Target, a DUF4160 domain-containing protein from Treponema: MKLPKYYDFKVCGYYLYFTAKCIIEAFHVHASDSKLTEEGAAKFFVKENGGTEIQKKGVLSQKELKIIQKFIKENYKEMYKKWSALSDSGFFTGK

Starting nanobody, numbered sequentially along its chain: EVQLVESGGGLVQAGGSLRLSCVASGITSSDSIMAWYRQPPGNERDWVATIFEGITSYADSVKGRFTVSRDNAKNTLYLQMNSLEPEDTATYYCWDSSKKIWGQGTLVTVSS

Structure prediction before any mutation:
Amino acid sequence: MKLPKYYDFKVCGYYLYFTAKCIIEAFHVHASDSKLTEEGAAKFFVKENGGTEIQKKGVLSQKELKIIQKFIKENYKEMYKKWSALSDSGFFTGK
Amino acid sequence: EVQLVESGGGLVQAGGSLRLSCVASGITSSDSIMAWYRQPPGNERDWVATIFEGITSYADSVKGRFTVSRDNAKNTLYLQMNSLEPEDTATYYCWDSSKKIWGQGTLVTVSS
Repeated sequence: MKLPKYYDFKVCGYYLYFTAKCIIEAFHVHASDSKLTEEGAAKFFVKENGGTEIQKKGVLSQKELKIIQKFIKENYKEMYKKWSALSDSGFFTGK
Repeated sequence: EVQLVESGGGLVQAGGSLRLSCVASGITSSDSIMAWYRQPPGNERDWVATIFEGITSYADSVKGRFTVSRDNAKNTLYLQMNSLEPEDTATYYCWDSSKKIWGQGTLVTVSS
């Protein structure tokens, strides 16, 4: 099954994508290489203000994580539109 | 009004090099992603390279051969293309995420 990507390009060497199979999971972003493997992927929950909470660092360095968080902060409204086309869940509320 | 204007395309032999430029007329944000895409004849537009906050990313097909860079003082995005192959023949487009605009493109033809 293809995982839905937010963009056709990479940010900081990683694709940003999501999984829509979890009914209750809040708006999130995975960051992974071209193989899109879950094991090494980072995962970010996205808050209503565009801030993120890192659930999983994967193989990403602290510098890479910060750069991706900045990208999400600047683009989350567009990413949310793509998310909401496939999921009924909203923004992460801190729980 | 913001426009992107690509230049530097042309005819080149396989193994050769070209440098493409994309000049933004107007204020660009250091926060934006800028990217190069290419459209081979008769095909869809494909992503080539991205730069965000000085960090570059590349499509697998061009990694090691192409280098994207950005000169914020000149509002210019560059694509240095080395070791060109006939498969690199395409119209190359510049793209800016903050303005969601494309340039008109510059044609690169690589002959064997």

The target's site combines loop residues (D8 through G13, and S34), strand residue Y15 and helical residues I67, K70, F71, E74 and E78. All structures and binding effects here are computed, and none has been tested experimentally. Each variant mutates the incumbent, the best nanobody so far, and is compared with it.

## Variant 1

What do D31S in CDR1 and T50I in CDR2 do?

Written by their changes, D31->S and T50->I leave predicted binding about level, so neither is kept. S31 removes a negative charge near target E74, and I50 reaches target C12 and I67. However, the pose shifts, and binder Y37 loses target D8 while hydrogen-bonding to the target K10 backbone. Gains and losses may cancel.

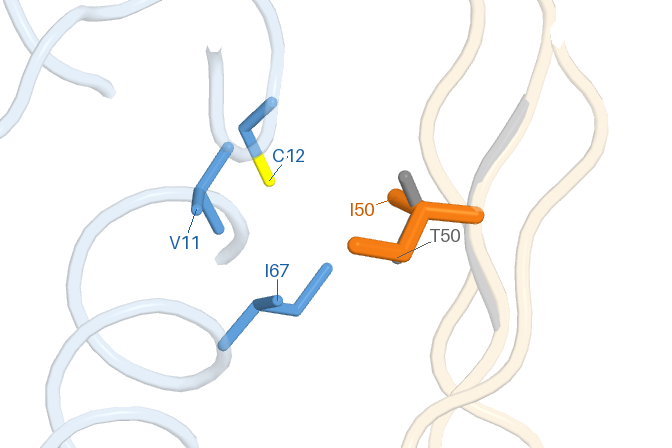
T50->I near target V11, C12 and I67, with the old binder laid onto the new pose (old side chain gray, new orange, target blue). These views use one predicted model apiece and draw its polar contacts as dashes; only those that persist from model to model count as bonds in the text.

## Variant 2

How does D31->N fare with I55->V in CDR2?

The pair is predicted to strengthen binding and becomes the incumbent. Neutral N31 hydrogen-bonds to target E74, replacing a likely repulsion between acids. The smaller V55 keeps target C12 but loses I67. Charge relief is a plausible benefit, though neither mutation is tested alone.

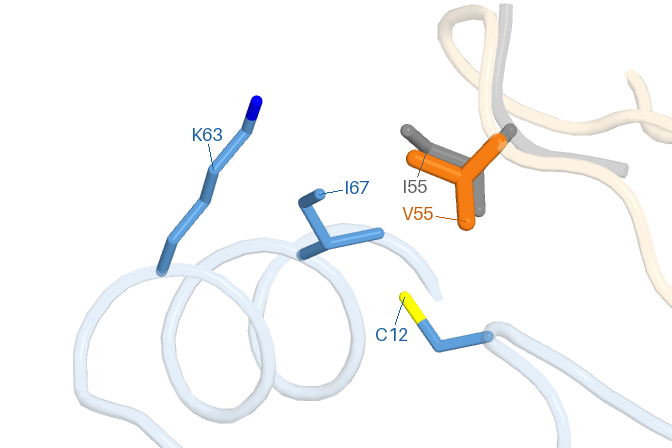
I55->V near target C12, K63 and I67.

## Variant 3

What follows from I33->T in CDR1 and E53->L in CDR2?

This variant scores above the incumbent and replaces it. T33 still rests against target F9 and F71. L53 gives up the salt bridge to target K70 but stays against that lysine, whose long hydrocarbon stem can suit leucine. Binder V55 also reaches target I67, so the pair may improve the nonpolar fit.

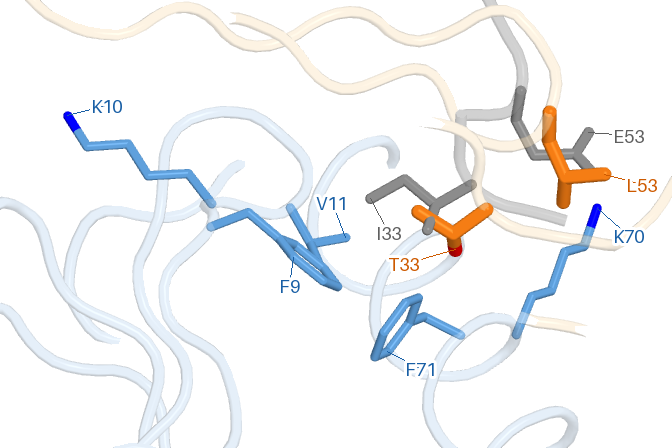
I33->T and E53->L near target F9, K10, V11, K70 and F71.

## Variant 4

How do L53->T and V55->I compare?

They are predicted to weaken binding and are dropped. T53 still touches target K70, and I55 still touches target C12 and I67. With the partners unchanged, the contacts do not explain the decline.

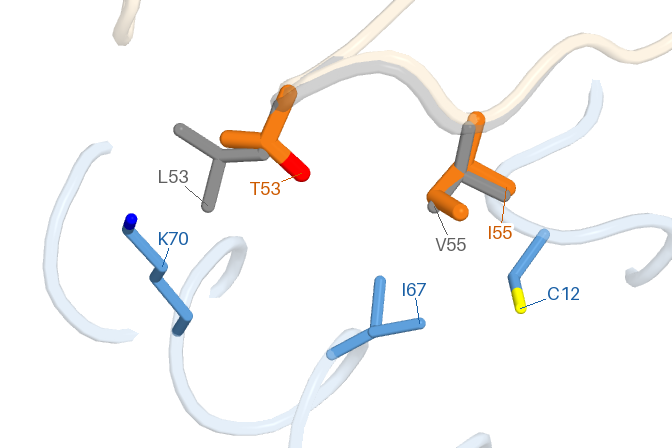
V55->I and L53->T near target C12, I67 and K70.

## Variant 5

What happens with T33->R and, in CDR2, F52->L?

The variant is far less likely to bind, by the model, and is discarded. No reliable pose emerges. In the incumbent, T33 meets target F9 and F71, while F52 lies against target I67, K70, F71 and E74. A long, charged arginine may fit poorly against those rings, and leucine lacks phenylalanine's broad face.

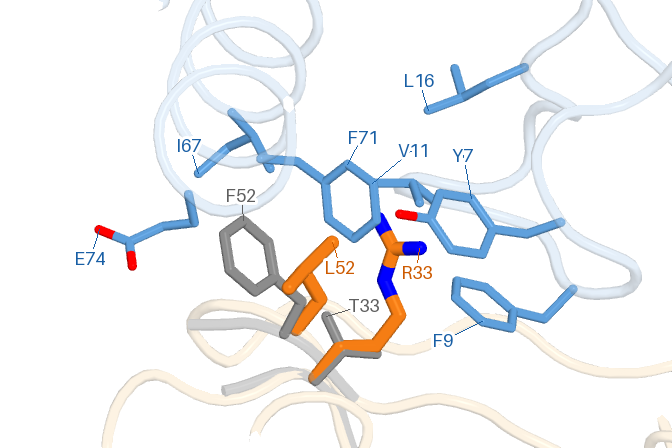
F52->L and T33->R laid onto the earlier design's pose, near target F9, I67, F71 and E74.

## Variant 6

What is the effect of L53->Y with S57->V in CDR2?

The pair is predicted to destabilize the complex greatly, so the incumbent stays. The model cannot place this nanobody confidently. S57 hydrogen-bonds to the backbone of target K10, C12 and G13, and valine has no hydroxyl to do so. That is a plausible cause, although the bulkier Y53, replacing the leucine beside target K70, could contribute.

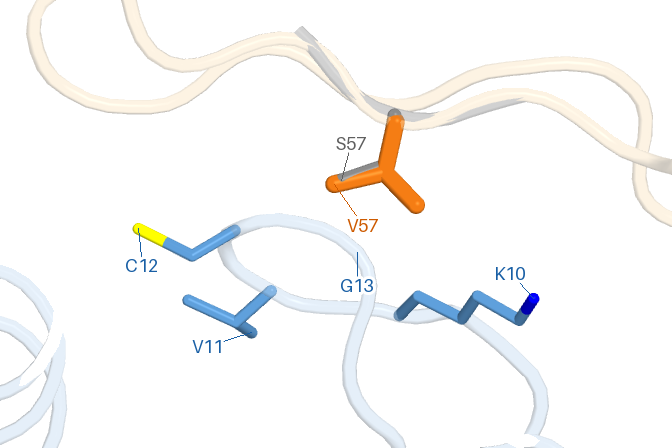
S57->V laid onto the earlier design's pose, near target K10, V11, C12 and G13.

## Variant 7

Where do N31->H and F52->D leave the design?

It scores far below the incumbent and is set aside, with no dependable pose. Aspartate replaces the ring lying against target I67 and F71, and would bring a negative charge near target E74, probably a poor exchange. The effect of changing N31, which also touches E74, cannot be separated.

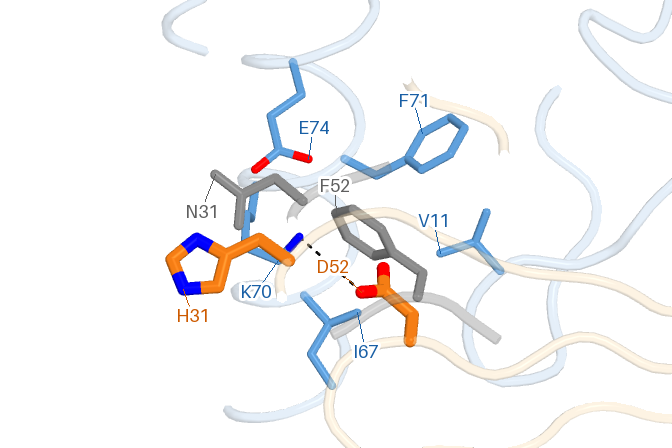
F52->D and N31->H near target I67, K70, F71 and E74.

## Variant 8

What if T33->I and V55->I restore both starting isoleucines?

Predicted binding weakens, so T33 and V55 remain. I33 keeps target F9 and F71, and I55 keeps target C12 and I67, but binder F52 loses target K70. The extra bulk may nudge that ring. Both variants that restore I55 score lower, though each includes another mutation.

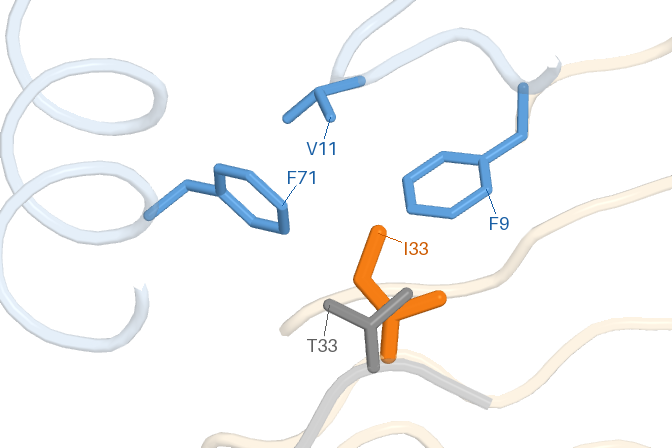
T33->I near target F9, V11 and F71.

## Variant 9

How does T50->L combine with L53->Y?

Predicted stability is essentially unchanged, and the incumbent holds. L50 keeps the contact with target F9, while Y53 stays on target K70 and hydrogen-bonds to E74. Binder D60 gains a salt bridge to target K10 and a hydrogen bond to target S34. Perhaps offsetting this, binder N31 loses E74 and binder T33 loses F9. Tyrosine's tolerance here points toward S57->V as the problem in variant 6.

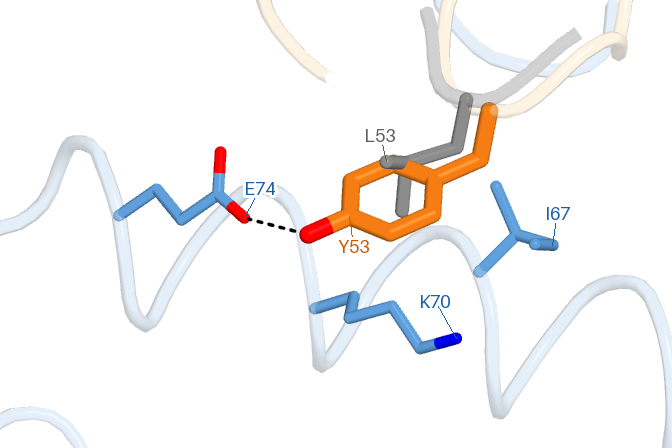
L53->Y near target I67, K70 and E74.

## Variant 10

What comes of T33->L and F52->W?

The variant scores about even with the incumbent and is not adopted. L33 retains target F9 and F71, and W52 covers target I67, K70 and F71, though no longer E74. Binder D60 gains target K10 and S34, while binder N31 and T50 lose E74 and F9 respectively. Another aromatic ring apparently serves at position 52.

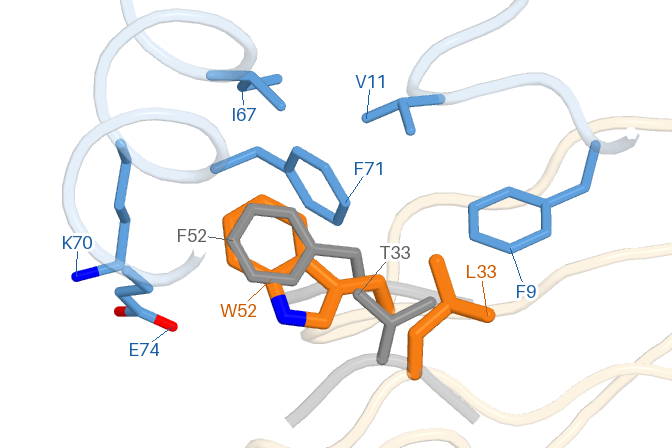
F52->W and T33->L near target F9, I67, K70, F71 and E74.

## Variant 11

How does the model judge L53->F with S57->G?

It finds binding far less likely and yields no trustworthy pose, so both are dropped. Glycine removes the hydroxyl facing the target backbone from K10 to G13 and adds flexibility. Since a similar ring at position 53, beside target K70, is tolerated in variant 9, losing the serine is the likelier cause.

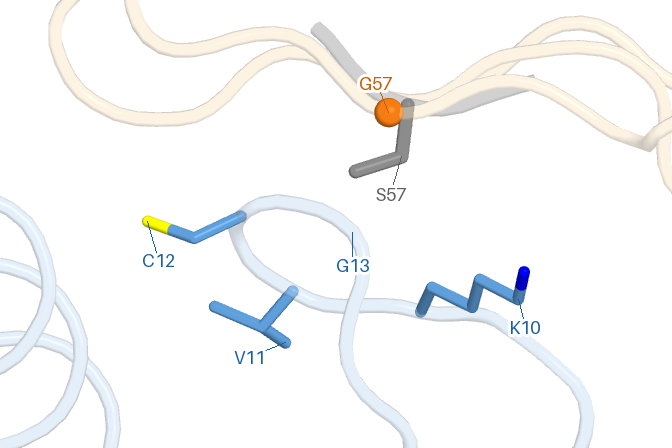
S57->G near target K10, V11, C12 and G13.

## Variant 12

What results from F52->I and, in CDR3, K100->R?

These mutations are predicted to weaken binding sharply and are rejected. R100 preserves the salt bridge to target E78 and adds a hydrogen bond to target N75. I52 keeps target I67 and F71 but loses K70 and E74. Binder N31 also loses E74, and binder T33 and T50 lose target F9. This suggests that the ring supports neighboring contacts too.

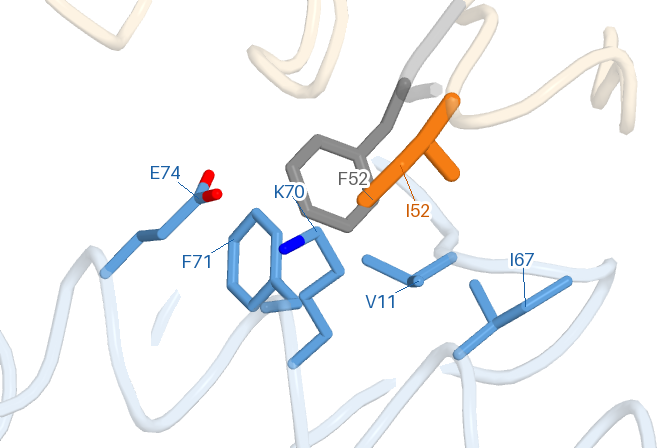
F52->I near target I67, K70, F71 and E74.

## Variant 13

What does F52->L do alongside K100->D?

The variant scores far below the incumbent, which stays. Its pose is too uncertain to read contacts from. Leucine again removes the ring from the target's helical patch, while aspartate replaces the lysine paired with target E78 with a like charge. Either could be responsible.

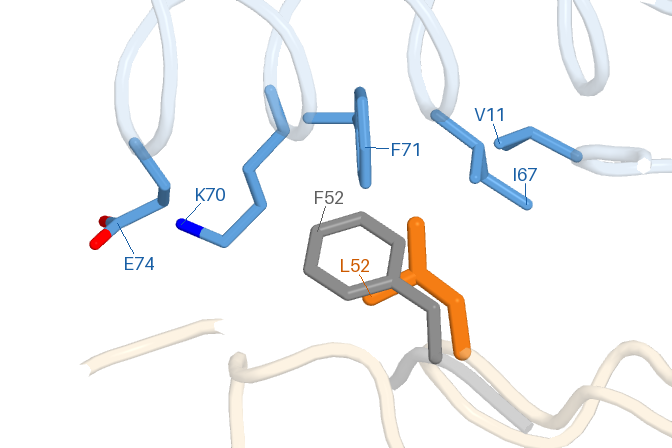
F52->L near target I67, K70, F71 and E74.

## Variant 14

How does L53->Y fare with K100->H?

The pair is predicted to destabilize the complex and is not kept. Y53 stays against target K70, but H100, shorter than lysine and mostly uncharged, only grazes target E78. Binder D60 pairs with target K10, while binder N31 loses target E74. Given variant 9, the lost E78 salt bridge is the stronger suspect.

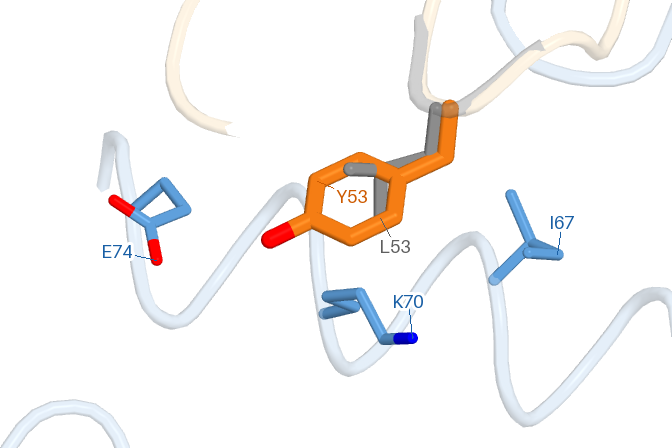
L53->Y near target I67, K70 and E74.

## Variant 15

What about T28->I in CDR1 and T56->P in CDR2?

This variant is more likely to bind, by the model, and becomes the incumbent. Neither position touches the target consistently, before or after. Binder D60 gains a salt bridge to target K10, but that also appears in variants that bring no improvement. Proline might stiffen CDR2 beside S57, though the contacts leave the gain unexplained.

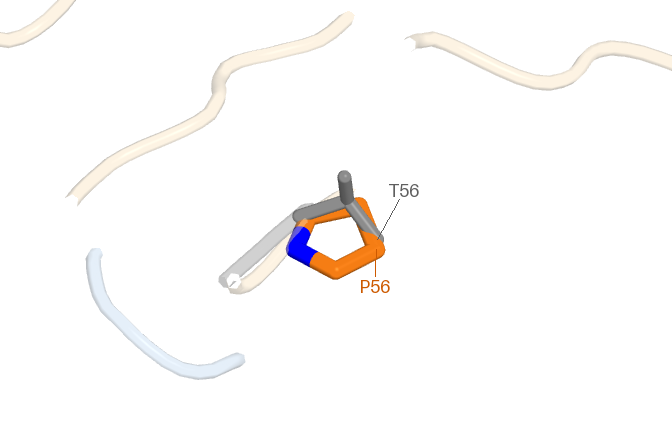
T56->P, with no target residue close enough to be drawn.

## Variant 16

What changes with F52->S and S57->N?

Predicted binding becomes much weaker, and the incumbent stands. No convincing pose is found. Serine is probably too small and polar to cover target I67, K70 and F71. Asparagine can hydrogen-bond, but may be too long for the place S57 occupies against the backbone of target C12 and G13.

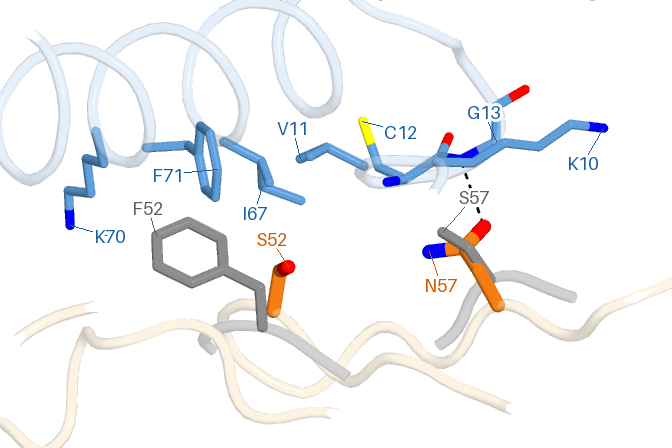
S57->N and F52->S near target K10, C12, G13, I67, K70 and F71.

## What the predictions favor

The best design is variant 15, carrying T28->I, D31->N, I33->T, E53->L, I55->V and T56->P. It scores far above the starting nanobody, with a moderately confident predicted interface.

Final nanobody: EVQLVESGGGLVQAGGSLRLSCVASGIISSNSTMAWYRQPPGNERDWVATIFLGVPSYADSVKGRFTVSRDNAKNTLYLQMNSLEPEDTATYYCWDSSKKIWGQGTLVTVSS

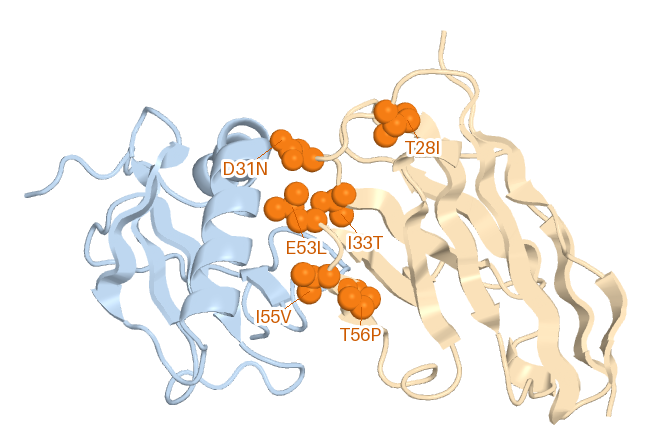
The final complex, with the target pale blue, the binder pale orange and side chains that differ from the start as orange spheres.

Because mutations come in pairs, individual preferences are inferences. The predictions most clearly favor an aromatic ring at binder position 52, over target I67, K70 and F71, and serine at 57, against the backbone of target C12 and G13. They also favor a positive side chain at 100 for target E78.

Around these, the favored design has neutral asparagine at 31 beside target E74, compact threonine at 33 against F9 and F71, leucine at 53 along K70, and valine at 55 against C12 and I67. Binder W47, T50 and W95 also cover target F9, Y37 hydrogen-bonds to target D8, and D60 pairs with target K10. The predictions argue against nonaromatic residues at 52, replacing S57, removing the charge at 100 and, more tentatively, enlarging V55.